Scientist: The target is an SCP-2 sterol transfer family protein from Oscillospiraceae: MTFQEVFEEIKSMFLKADVSEIKEHLAFQFNMTGEGAGTFYAEIKDGKVIVEPYSYNDRDVQFTCSADTLLKIAKGKMNPITAFTFGKLKIDGALEKALVLQKMI

The starting nanobody, numbered sequentially along its chain, is: QVQLVQSGGGLVQAGGSLRLSCAASVRIDSLLLMGWYRQAPGKQRELVADIILGRYPIYADSGKGRFTISRDNAKNTVYLQMNRLKPEDTAVYYCHAQPRRNGDDNAWGQGTQVTVSS

Predicted structure:
């Protein structure tokens, strides 16, 4: 899959998340590696999710993994805690804020 | 390097209970993750339960409602209480810890056999 194909699939999944109860402004950057590599961000602002194929310089957390790993996590085929434990997902930044994203999935 | 010492486990009849313990060589609040994985013969090691940042328990679906993870920060120890055990819970259970710093190595306990007879 190309970056754009992976991005559109992930974006559609994020946009369906119910974030109405999240009052905090949160920004997450995703650095995908391998086939379909590229960068995008997901932002929660005013109870809404914004997903764009750009970097977010003032992000709270950034994640690094292959596009395949990210797709598996988003589809519920891979537990994100397991992915992190075995080195398939790297996390940098405010780790407690990453928990908000875990709850959205 | 974080060292993990496991205790507990053994043979139990279906419907029974076991409590697993894991003592860490560091404070639990210095760890991103601490908890348990299990591995049945011929299967991949799978998450059972974790405590994130020493505060937030997460459970895999297989043990949800039957398993409880808890901690004693003074003893640097986490516990897995396993109730209403089923033959399907038979596996080697591994304690796991991940330090908060990126690049620091994961730590694994030696593993303990849990066997649930019908």
């Amino acid at each position: 899959m190309t970056f754009q194909e992976v991005f559109e699939e992930i974006k559609s999944m994020f946009l369906k998340a119910d974030v109405s109860e999240i009052k905090e402004h949160l920004a997450f950057q995703f650095n995908m590696t391998g086939e379909g590599a590229g960068t995008f961000y997901a932002e929660i602002k005013d109870g809404k999710v914004i997903v764009e194929p750009y970097s977010y310089n003032d992000r709270d957390v950034q994640f690094t993994c292959s596009a395949d790993t990210l797709l598996k996590i988003a589809k519920g085929k891979m537990n994100p805690i397991t992915a992190f434990t075995f080195g398939k997902l790297k996390i940098d930044g405010a780790l407690e804020k990453a928990l908000v994203l875990q709850k959205m999935i | 390097q974080v060292q993990l010492v496991q205790s507990g486990g053994g043979l139990v009849q279906a419907g029974g209970s076991l409590r697993l313990s894991c003592a860490a060589s560091v404070r639990i609040d210095s760890l991103l993750l601490m908890g348990w994985y299990r591995q049945a013969p011929g299967k991949q090691r799978e998450l059972v339960a974790d405590i994130i940042l020493g505060r937030y328990p997460i459970y895999a679906d297989s043990g949800k409602g039957r398993f409880t993870i808890s901690r004693d920060n003074a003893k640097n120890t986490v516990y897995l209480q396993m109730n209403r055990l089923k033959p399907e819970d038979t596996a080697v259970y591994y304690c796991h810890a991940q330090p908060r710093r990126n690049g620091d190595d994961n730590a694994w306990g030696q593993g303990t056999q849990v066997t649930v007879s019908s």

Colleague: Every structure and outcome here is computed, and none is measured.

Scientist: What does G54D do in the nanobody's CDR2?

Colleague: It is expected to hurt. G54 has no steady contact with the target, and with aspartate the model cannot place the nanobody reliably. Contacts don't explain this, though the loop may need glycine's flexibility.

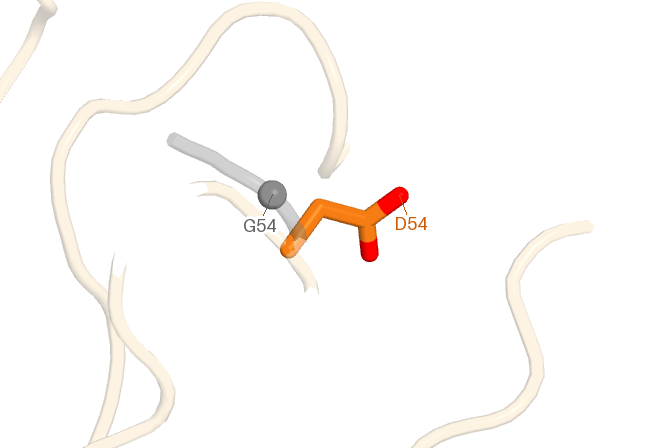
G54D, with no target residue near enough to draw; close-ups show the old side chain in gray, the new in orange and target residues in blue. Dashes in these pictures mark polar contacts in a single prediction; the text follows the consensus of the predictions, so the two can differ.

Scientist: And L33I, in CDR1?

Colleague: That is less likely to bind, by the model. L33 rests against the target's helical I81 and F84, while isoleucine gives no dependable pose. It is just as hydrophobic but branches nearer the backbone, so shape probably matters.

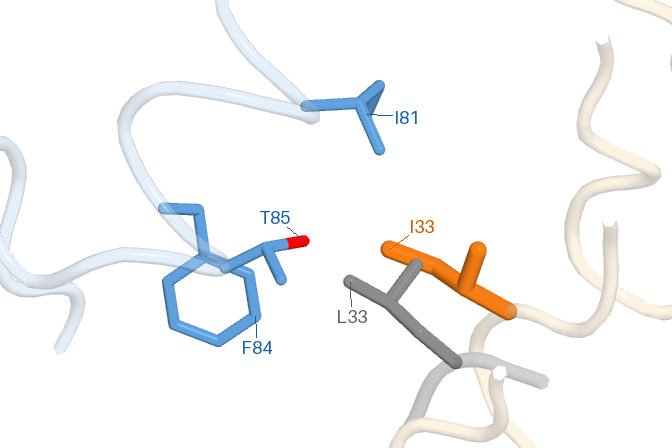
L33I beside target I81, F84 and T85.

Scientist: What about D50Q, in CDR2?

Colleague: The mutation is predicted to weaken binding. D50 only grazes target I81, and with the longer, neutral glutamine the pose becomes uncertain. So faint a contact offers little explanation.

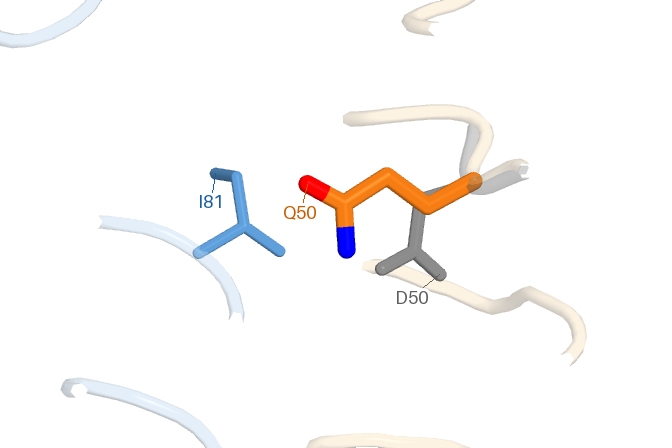
D50Q overlaid on the earlier pose, with target I81.

Scientist: Suppose L33 becomes proline, L33P?

Colleague: That is expected to hurt. Leucine's packing against target I81 and F84 gives way to an unsettled pose. Since isoleucine also fares poorly, leucine's reach and shape seem important, and proline may additionally strain the backbone.

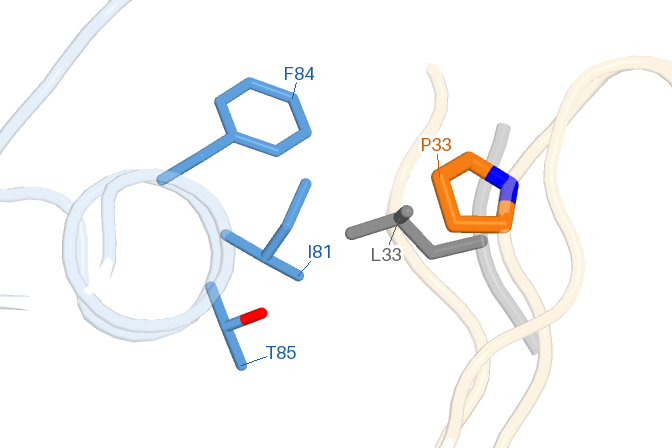
L33P overlaid on the earlier pose, with target I81, F84 and T85.

Scientist: How does R100V fare, in CDR3?

Colleague: By the model, it is less likely to bind. R100 only brushes target L95 here, yet valine leaves no trustworthy pose. Arginine's length or charge may contribute more than that contact suggests.

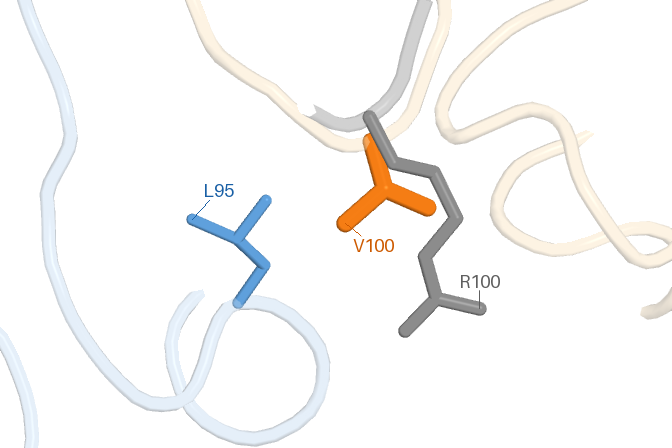
R100V near target L95.

Scientist: What happens with Y56M, in CDR2?

Colleague: Predicted binding is about unchanged. Y56 lies against target L99, whereas methionine makes no steady contact. The binder's N102 gains target L95, but its L32 and L33 lose F84 and its L47 loses I81. The ring seems dispensable, and the starting sequence remains the working design.

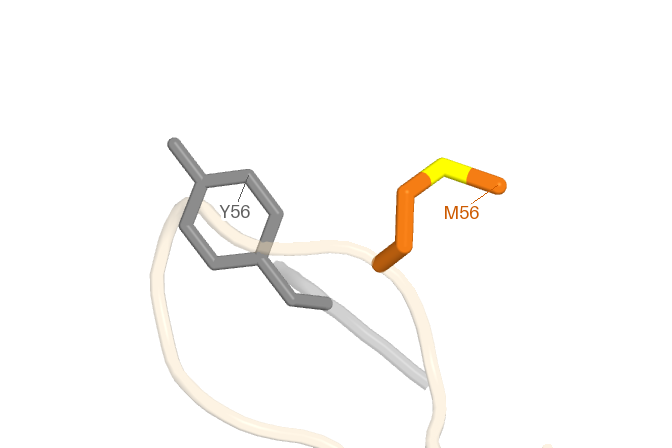
Y56M with the old binder overlaid on the new pose, and no target residue near enough to draw.

Scientist: And Y56F?

Colleague: It is expected to make little difference. Phenylalanine keeps tyrosine's contact with target L99, which the binder's L53 now touches too. The hydroxyl apparently adds little, and the mutation is not kept.

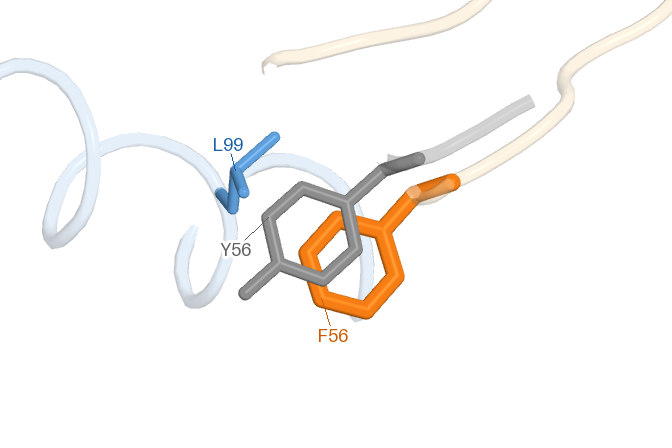
Y56F beside target L99.

Scientist: What does the step to L53T, also in CDR2, bring?

Colleague: It is about as likely to bind, by the model. L53 leans on target E96, and the shorter threonine loses that hold. The binder's L32 trades target F84 for E96 and L99, its L47 trades I81 for N79, and its L33 loses F84. These shifts may offset one another, and leucine stays.

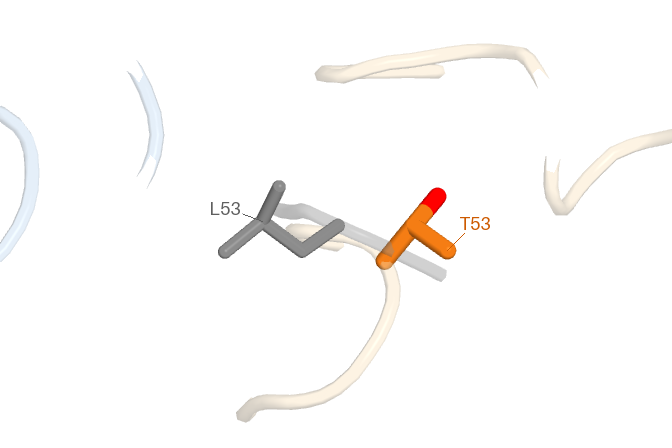
L53T with the old binder overlaid on the new pose, and no target residue near enough to draw.

Scientist: What about N106Q, in CDR3?

Colleague: This is predicted to strengthen binding, and it becomes the working design. Both amides hydrogen-bond to the backbone of target T85, so glutamine's extra carbon may allow a more comfortable geometry. The binder's L53 gains target L99 and its N102 gains L95, while its L32 and L33 lose F84 and its Y56 loses L99. The contacts alone don't settle the cause.

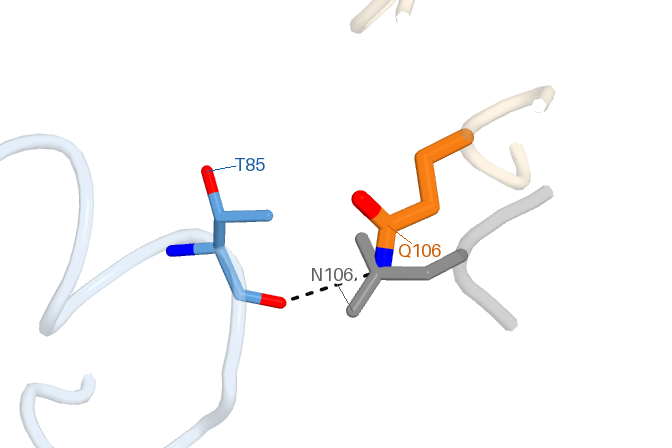
N106Q beside target T85.

Scientist: On that design, what does I52F do in CDR2?

Colleague: No real change in binding is predicted. I52 touches target I81 and L99, whereas phenylalanine touches E96 and L99. The binder's L32 regains target F84 and its I58 gains L99, but its L33 loses I81, its L53 loses L99 and its N102 loses L95. The ring seems merely to redistribute packing, so isoleucine stays.

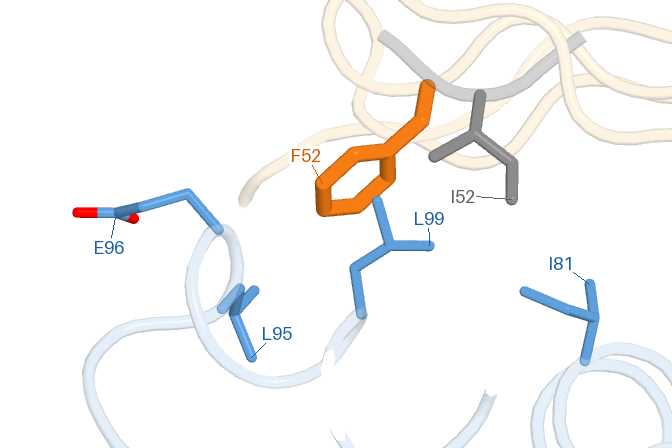
I52F among target I81, L95, E96 and L99.

Scientist: And G103P, in CDR3?

Colleague: Binding is predicted to weaken. G103 has no lasting target contact, and with proline no reliable pose emerges. Perhaps the loop needs backbone angles that proline's ring forbids.

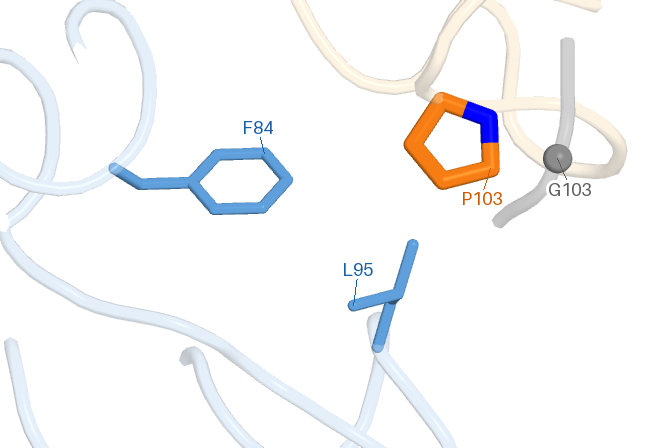
G103P overlaid on the earlier pose, with target F84 and L95.

Scientist: What about H96Y, at the base of CDR3?

Colleague: That is far less likely to bind, by the model. H96 sits against target T85, and tyrosine leaves the model unsure where the nanobody belongs. The larger ring may crowd that spot.

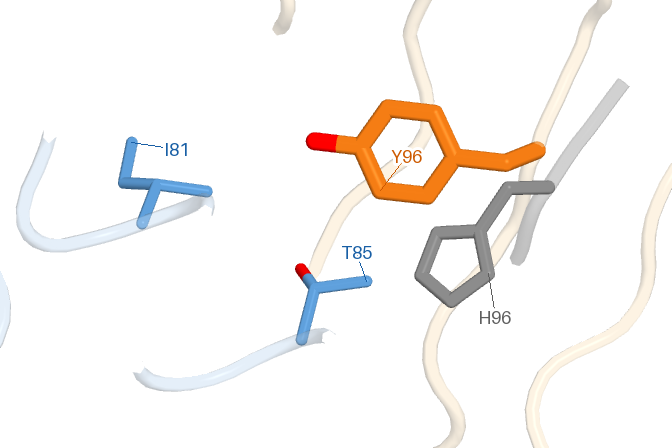
H96Y beside target I81 and T85.

Scientist: And H96L?

Colleague: It is expected to hurt, though less severely. Histidine's contact with target T85 again gives way to an uncertain pose. Leucine is not bulky like tyrosine, so crowding alone is an unlikely explanation. The site may prefer a compact, polar ring.

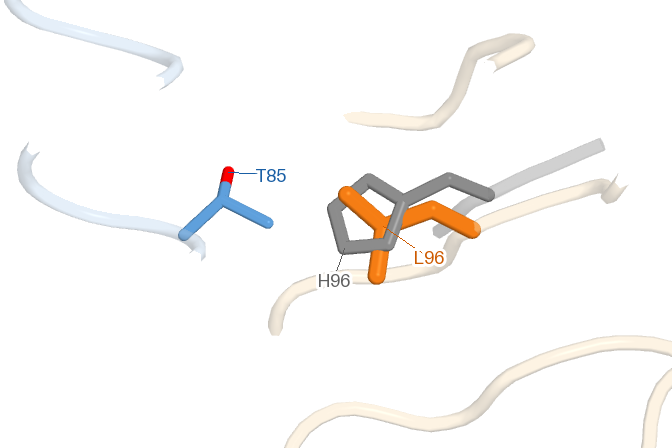
H96L beside target T85.

Scientist: How does Q98A fare, in CDR3?

Colleague: It is expected to help, and it joins N106Q in the working design. Alanine touches target F84, as glutamine does. The binder's L32 and L33 regain F84 and its Y56 regains L99, although its N102 loses L95. Trimming a long polar side chain plausibly lets the hydrophobic neighbors close around F84.

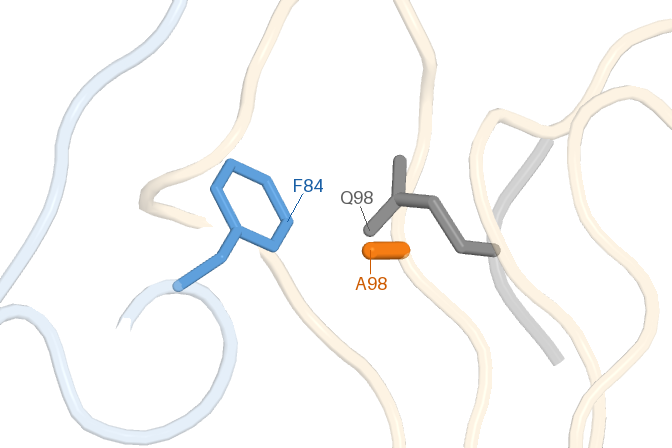
Q98A beside target F84.

Scientist: What does L32F do, in CDR1?

Colleague: It is predicted to strengthen binding greatly, and it is carried forward. Leucine contacts target F84 and L95, and phenylalanine keeps both while reaching I91 on a strand. The binder's N102 also gains a hydrogen bond to target D92. The broad ring probably fills this hydrophobic patch more completely.

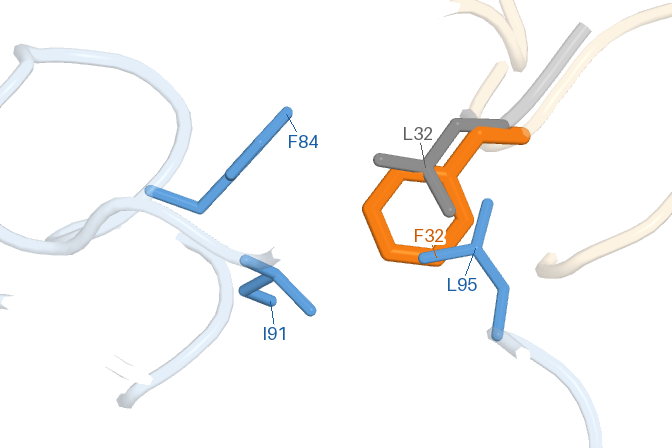
L32F among target F84, I91 and L95.

Scientist: And R100S on that design?

Colleague: That is expected to hurt badly. R100 now lies along target L95 and forms a salt bridge with E96, whereas serine only skims F84. The binder's F32 loses target I91, its L53 loses L95 and its N102 loses the bond to D92. New contacts, from binder L47 to target N79 and from binder R101 to the G93 backbone, apparently don't compensate. As with valine, a short, neutral residue seems unable to replace arginine.

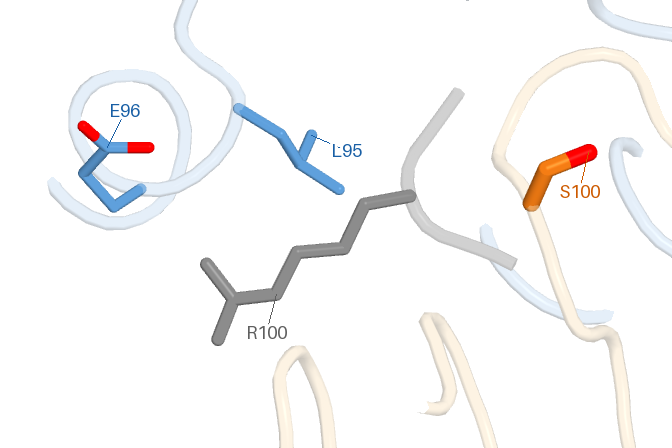
R100S near target L95 and E96.

Scientist: What about I52V?

Colleague: Predicted binding stays about level. Both side chains touch target L99, so the extra methyl group seems unimportant. The working design keeps isoleucine.

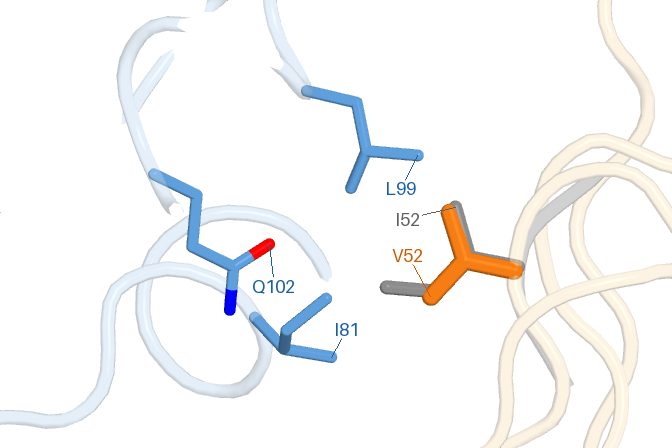
I52V near target I81, L99 and Q102.

Scientist: Which design comes out best overall?

Colleague: The one with N106Q, Q98A and L32F. It is far more likely to bind than the start, by the model, though confidence in its interface is only moderate. Its sequence is: QVQLVQSGGGLVQAGGSLRLSCAASVRIDSLFLMGWYRQAPGKQRELVADIILGRYPIYADSGKGRFTISRDNAKNTVYLQMNRLKPEDTAVYYCHAAPRRNGDDQAWGQGTQVTVSS

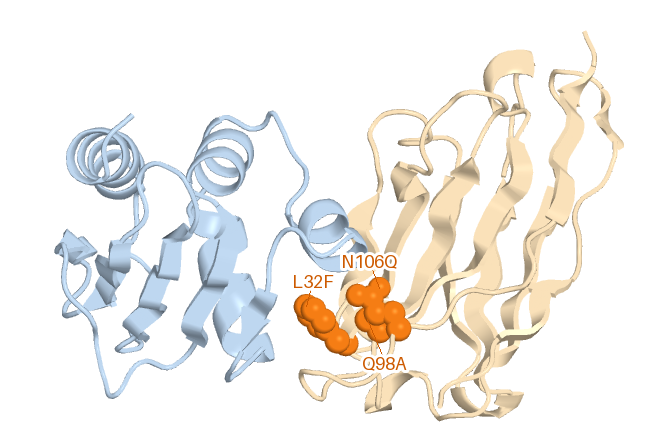
The final complex, with the target pale blue, the binder pale orange and side chains that differ from the start as orange spheres.

Scientist: So what does this target want from a binder?

Colleague: The predictions favor close coverage of a largely helical, hydrophobic surface. That means an aromatic ring at binder position 32 against target F84, I91 and L95, leucine at 33 against I81 and F84, and a small alanine at 98. The framework's Y37, R45, L47 and W108 together cover target I81, T85 and F86, though none is varied here.

They also favor specific polar partners from the binder: histidine at 96 against target T85, glutamine at 106 bonding to the T85 backbone, and arginine at 100 pairing with E96. Binder N102 adds a hydrogen bond to target D92.

Binder positions 52, 53 and 56, near target L99, tolerate the mutations tried without a predicted gain. The predictions argue against short, neutral residues at 100, tyrosine or leucine at 96, isoleucine or proline at 33, and glutamine at 50. They also disfavor G54D and G103P, although neither glycine steadily touches the target.